User: My target is an FeS cluster biogenesis domain-containing protein from Nitrososphaera sp., and my binder is a 77-residue minibinder.

Target: MVRITVSPDAARYLIRKMKRPNVIVYRDIFRAKRGSVFILRVRAADGREPGGQFEASDHAGVTVWVESEFLRRLAPGEGISIGLDRGLIKSLKVEMASERISALA

Starting design: SKLFREAVKYYAKAMQAVDNNPNKSDRILAAKVAIAKIEKFLEAAKDKKTPLAKDQSKYSRQFLDIVKEELKEIEAQ

Predicted complex (target, then binder):
């Protein structure tokens, strides 16, 4: 099962702009009394690797770096989708991709 | 709960712009929109005493602090 995807338009965008496109995915974690939430963040870097505990994988000509702890916590059927937000100025976006079988077991 | 989901959505959009949009004006606009959405939720939740509302308000105040600091830094560029 593929846990990481890079959309074709995001891949083309990165490859056109960079010699060695790296995409770095990390979390902002916010804590409260009864739990925590996180927001995924993504940024691109030309040839620059992140420090710390990240794991690399190649998708559509782009090297994707994801925090190791986050990868280990993904459930089966969960993944990360990297795409391109097409406003006036194009920019990368990242989302959780999740399949949930509801209704029928 | 709709206002909290919007606060989260626009916080994420602001951080996406801060990280990835080279246009200063676009980053400023995204940050200001996020501040407005976050403040709208916080106002709606200010008198709610449920544990969920208290947690969501704590998350949202953290969002607000971060976006305001980012906006200050962008405007100083």

How does the binder sit?

Reply: Two helices lie against the target's strands. On helix 1, Y11 hydrogen-bonds to target D28, Q16 to target D85 and S91, and D19 pairs with target R41. On helix 3, Y59, F63 and I66 gather around target F30. All structures and binding changes here are computed, not measured.

User: If the binder carried M15V/Q16N/N21D/Y59F, would it bind more strongly?

Reply: No, binding is predicted to weaken. The shorter N16 gives up target D85 and S91 for the backbone of target V42, and F59 loses the hydrogen bond to target G35. The changes come together, so none can be singled out.

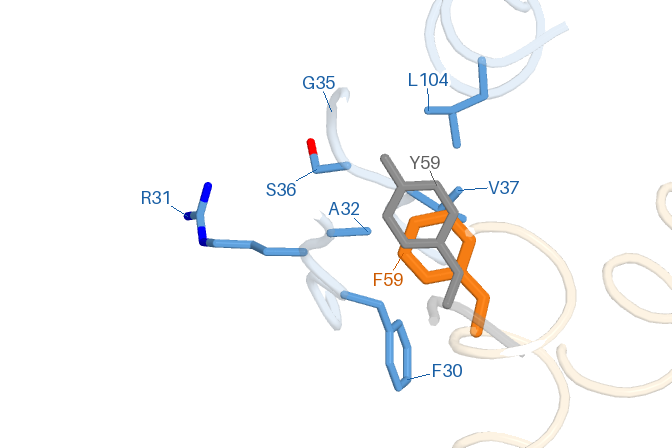
Y59F beside target F30, G35 and V37, with the old side chain gray, the new orange and target residues blue. Each close-up shows one of several predicted models, with close polar atoms joined by dashes; some don't hold up in repeat predictions, and the text doesn't count them.

User: Can you tell me whether Q16N/D55Q/Y59M/F63H damages the interface?

Reply: Yes, predicted binding suffers badly, and no reliable placement emerges. Replacing both aromatic residues that cover target F30 may remove an important nonpolar patch.

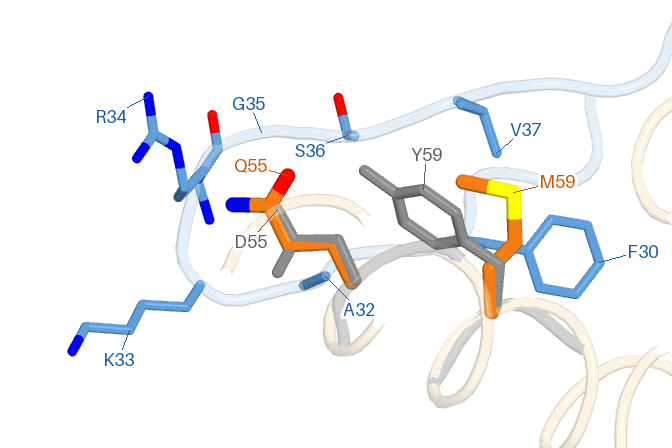
Y59M/D55Q overlaid on the earlier pose, near target F30, A32 and R34.

User: Does Y59F alone reduce binding?

Reply: No, predicted binding holds about level, so the starting design stays. The ring keeps its contacts from target F30 to V37, suggesting that the hydroxyl's bond to target G35 is dispensable.

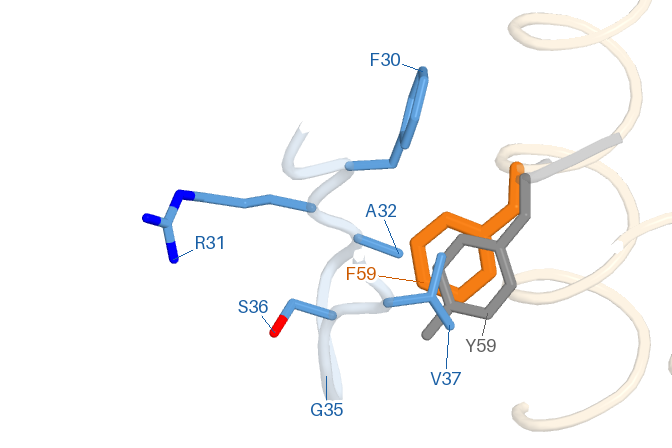
Y59F among target F30, A32, G35 and V37.

User: Would A12E/M15V/P22A/F63D strengthen binding?

Reply: No, it is predicted to weaken sharply, leaving no dependable model of the complex. E12 and D63 would put charges near target I39 and F30, nonpolar groups that offer little compensation for lost water.

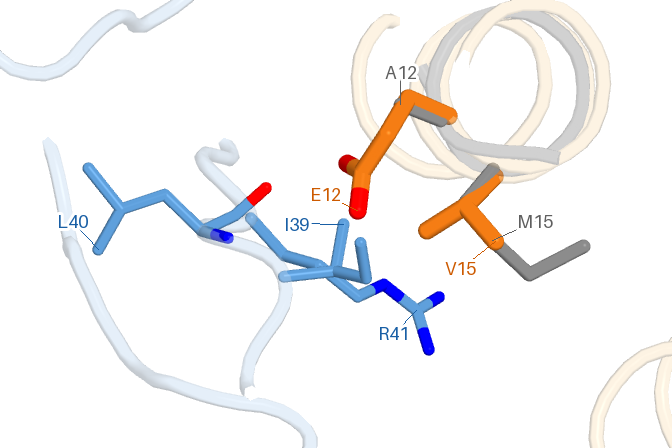
A12E/M15V superimposed on the earlier pose, beside target I39, L40 and R41.

User: Can you say whether K9Y/P51E/K54E/K58E harms the interface?

Reply: It likely benefits binding, and this becomes the best design so far. Binder E51 and E54 form salt bridges with target R34, while E58 hydrogen-bonds to the backbone of target K33. Y9 finds no lasting partner. Acidic side chains plausibly suit this basic loop better than lysines do.

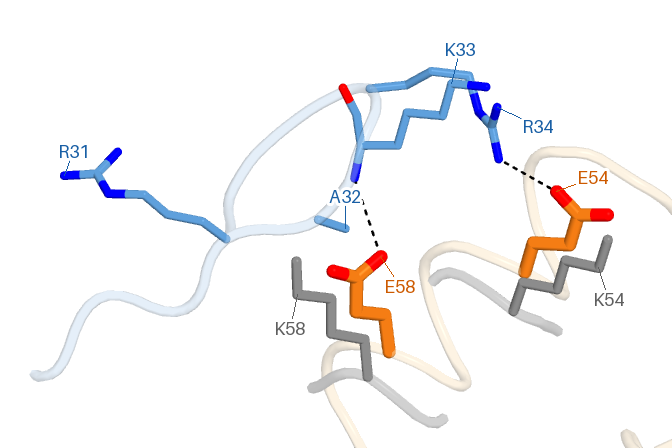
K58E/K54E facing target A32, K33 and R34.

User: Does adding Q16D reduce binding?

Reply: No, it increases predicted binding and is carried forward. Position 16 keeps touching target L92 but releases target D85 and K93. Binder Y9 now bonds to that aspartate, and binder Y10 meets target L88. The benefit may be indirect, since D16's own contacts don't explain it.

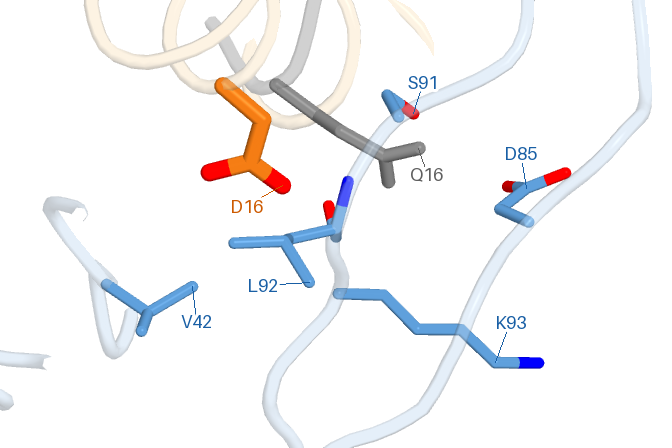
Q16D near target D85, S91, L92 and K93.

User: With Y9M/D16E/L29M/E58D on top, would binding get stronger?

Reply: No, the prediction is much weaker. M9 cannot replace the hydrogen bond to target D85, M29 leaves target L88, and the shorter D58 misses the backbone of target K33. E16 moves from target L92 to K93. Even conservative swaps alter reach.

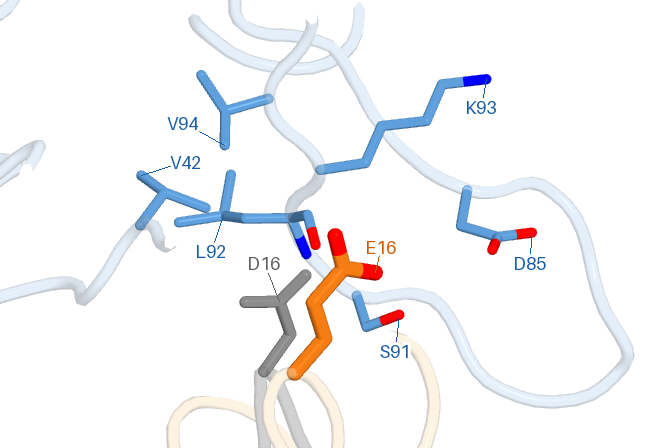
D16E beside target L92, K93 and V94.

User: Could you tell me whether F4E/Y11I/A17V/E51D damages the interface?

Reply: Yes, binding likely suffers greatly, and the binder's position becomes uncertain. Y11I is one suspect: tyrosine both bonds to target D28 and rests against target F30 and I39, whereas isoleucine has neither ring nor hydroxyl.

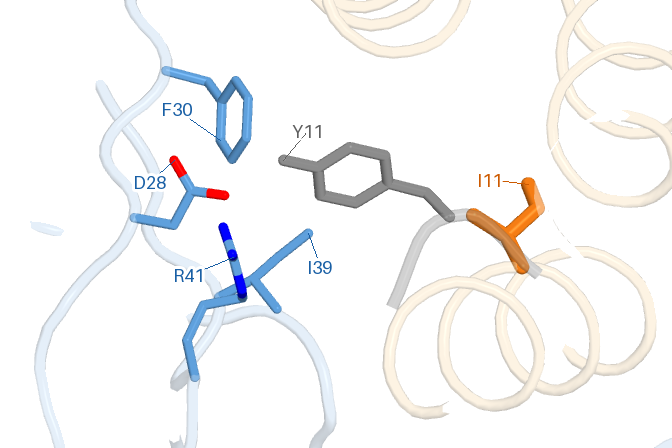
Y11I placed on the earlier pose, among target D28, F30 and I39.

User: Does V8I/Y9K/D16F/Y59H reduce binding?

Reply: Yes, by a wide predicted margin. K9 pairs with target D85 and F16 gains neighbours, but binder Y10 and K13 lose target L88. H59 keeps tyrosine's packing partners without its bond to target G35, and the more polar ring may suit them less.

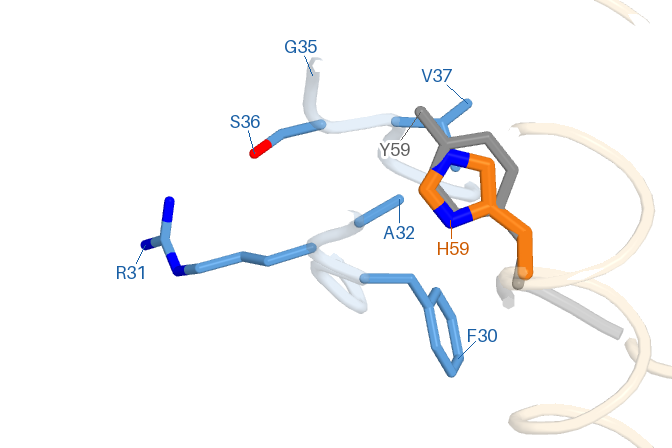
Y59H against target F30, A32, G35 and V37.

User: If the binder carried A30L, would it bind better?

Reply: No, binding is expected to weaken. Leucine presses against target L88 and I89, which alanine only grazes, but binder Y10 and K13 lose that same loop. The larger side chain may displace existing contacts.

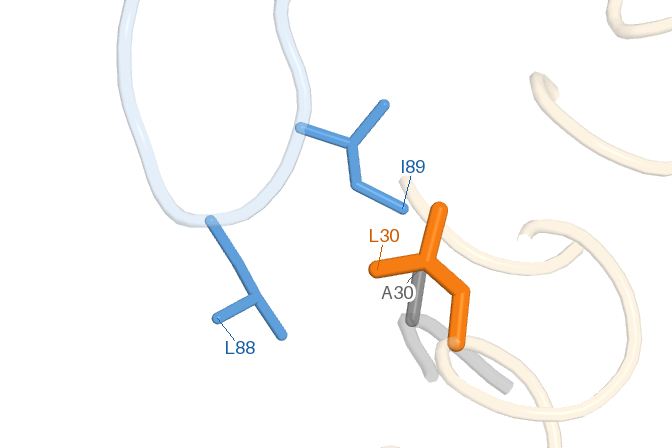
A30L next to target L88 and I89.

User: Can you tell whether Y9E/M15T/D19Q/E51Q hurts the interface?

Reply: Yes, predicted binding suffers heavily. Neutral Q19 loses the salt bridges to target R41 and R43, and E9 brings a negative charge close to target D85. T15 gains a hydrogen bond to target R41, apparently too little to compensate.

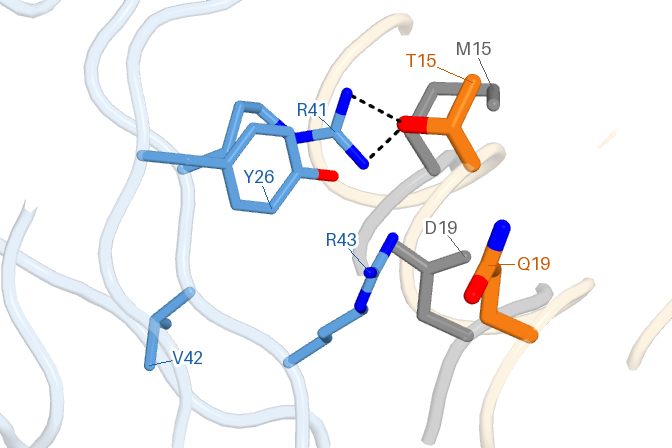
D19Q/M15T beside target Y26, R41 and R43.

User: Does A12Q/A30L/S57A/E70K reduce binding?

Reply: No, predicted binding increases, making this the best design so far. Where alanine hardly reaches the target, Q12 lies against target I39 and hydrogen-bonds to the backbones of target L40 and V94. Binder F4 and V8 also gain target L104. A57 and K70 make no steady contact, and A30L alone scores worse, so Q12 is the likeliest contributor, though it is not isolated.

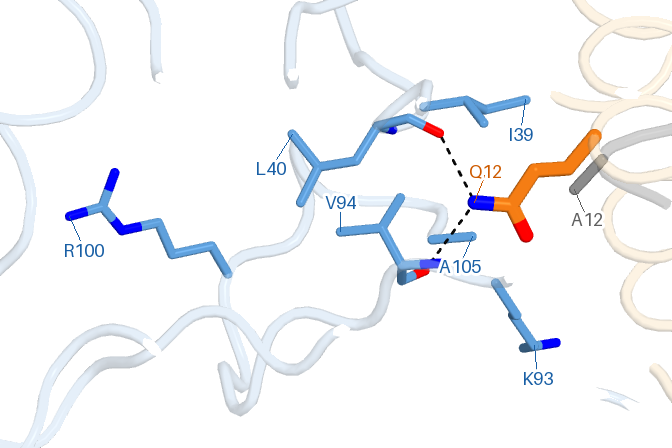
A12Q among target I39, L40 and V94.

User: Would adding D19R make binding stronger?

Reply: No, it is predicted to weaken greatly. Aspartate hydrogen-bonds to target Y26 and pairs with target R41. Arginine loses both and sits close to target R43, where like charges probably repel.

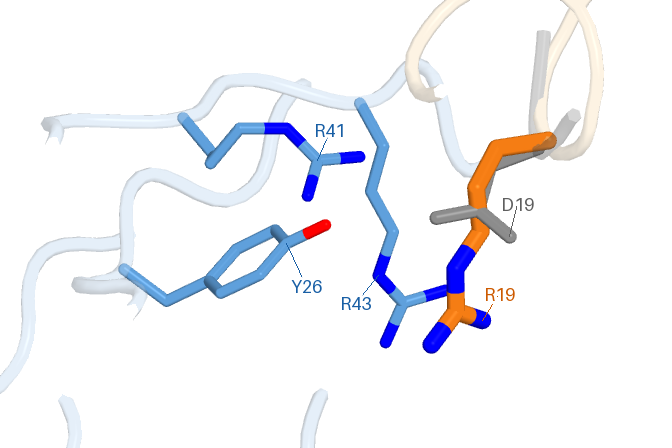
D19R facing target Y26, R41 and R43.

User: Would you be able to say whether Y9L/N20L/E51I/F63V damages the interface?

Reply: Yes, modelled binding drops steeply and the binder shifts. Leucines cannot supply Y9's hydrogen bond to target D85 or N20's to the backbones of target V42 and A44. The smaller V63 loses target F30 and I39, and binder Y11 loses target D28 and F30.

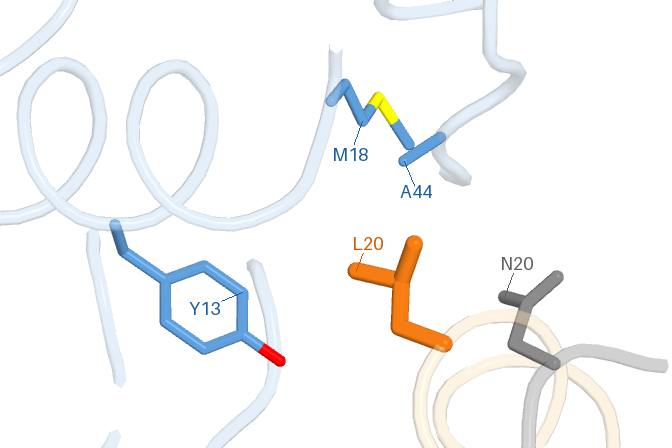
N20L near target Y13, M18 and A44, with the old binder overlaid on the new pose.

User: Does Y59L reduce binding?

Reply: Yes, the predicted loss is large. Leucine still touches target F30, A32 and V37 but loses target R31 and G35. Since phenylalanine is tolerated in the starting design, the broad, flat ring probably matters more than the hydroxyl.

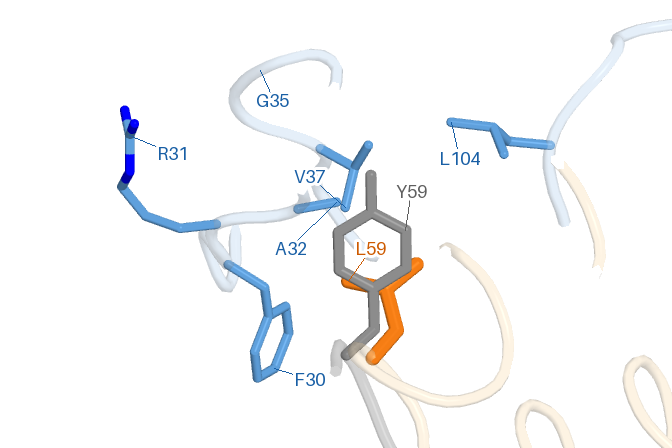
Y59L among target F30, R31, A32 and V37.

User: If the binder had F4S/L30V/E51R/D55A, would binding improve?

Reply: No, it is expected to weaken considerably. A55 loses the salt bridge to target R34, and R51 sets a positive charge beside that arginine. S4 also gives up the nonpolar contact with target L104.

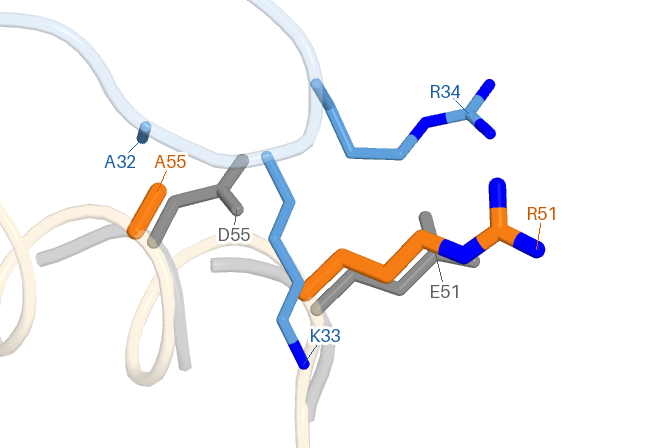
D55A/E51R beside target A32, K33 and R34.

User: Can you tell me whether F4R/N20H/D55E/E58L damages the interface?

Reply: Yes, binding likely suffers severely. R4 leaves target L104, and H20 loses the backbone bonds to target V42 and A44. E55 keeps its charge yet loses target R34, although binder E51 picks up that salt bridge. L58 still touches target A32.

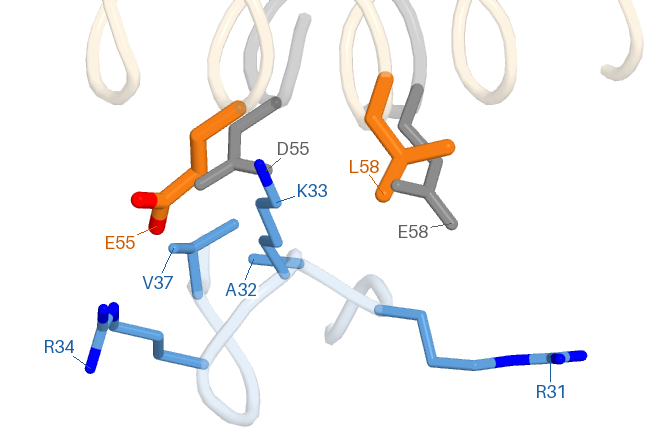
D55E/E58L near target A32, K33 and R34.

User: Which design is best overall?

Reply: The one combining K9Y/P51E/K54E/K58E, Q16D and A12Q/A30L/S57A/E70K. It is predicted to bind far better than the start, with a confidently modelled interface.

Final design: SKLFREAVYYYQKAMDAVDNNPNKSDRILLAKVAIAKIEKFLEAAKDKKTELAEDQAEYSRQFLDIVKEKLKEIEAQ

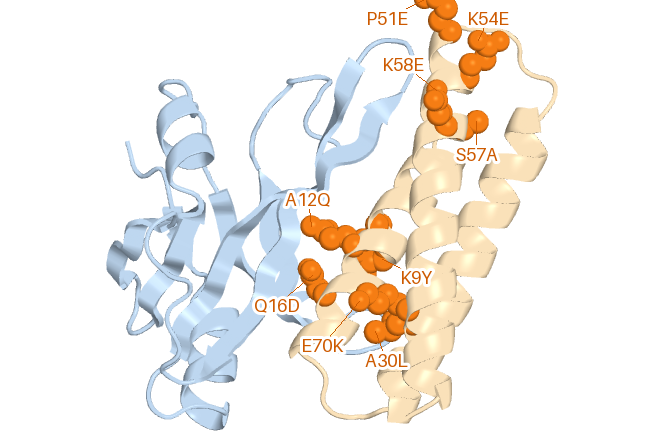
The final complex, with the target pale blue, the binder pale orange and side chains that differ from the start as orange spheres.

User: What does this target want from a binder?

Reply: The predictions favor an aromatic patch over target F30, made of binder Y11, F63 and a tyrosine or phenylalanine at 59, with nonpolar F4 and V8 against target L104.

They also favor acids facing the target's arginines: binder D16 and D19 at R41, and binder E51 and D55 at R34. Binder Q12 and N20 supply amides that bond to the target's strand backbone, while binder Y9 and K13 meet target D85.

The predictions disfavor arginine at binder 19 and leucine at 59 most directly. Less certainly, because the changes come in groups, they argue against a positive charge near target R34, an acid beside target D85, and small or polar replacements for binder F63. Added bulk, as at binder 30, can cost neighbouring contacts and needs judging in context.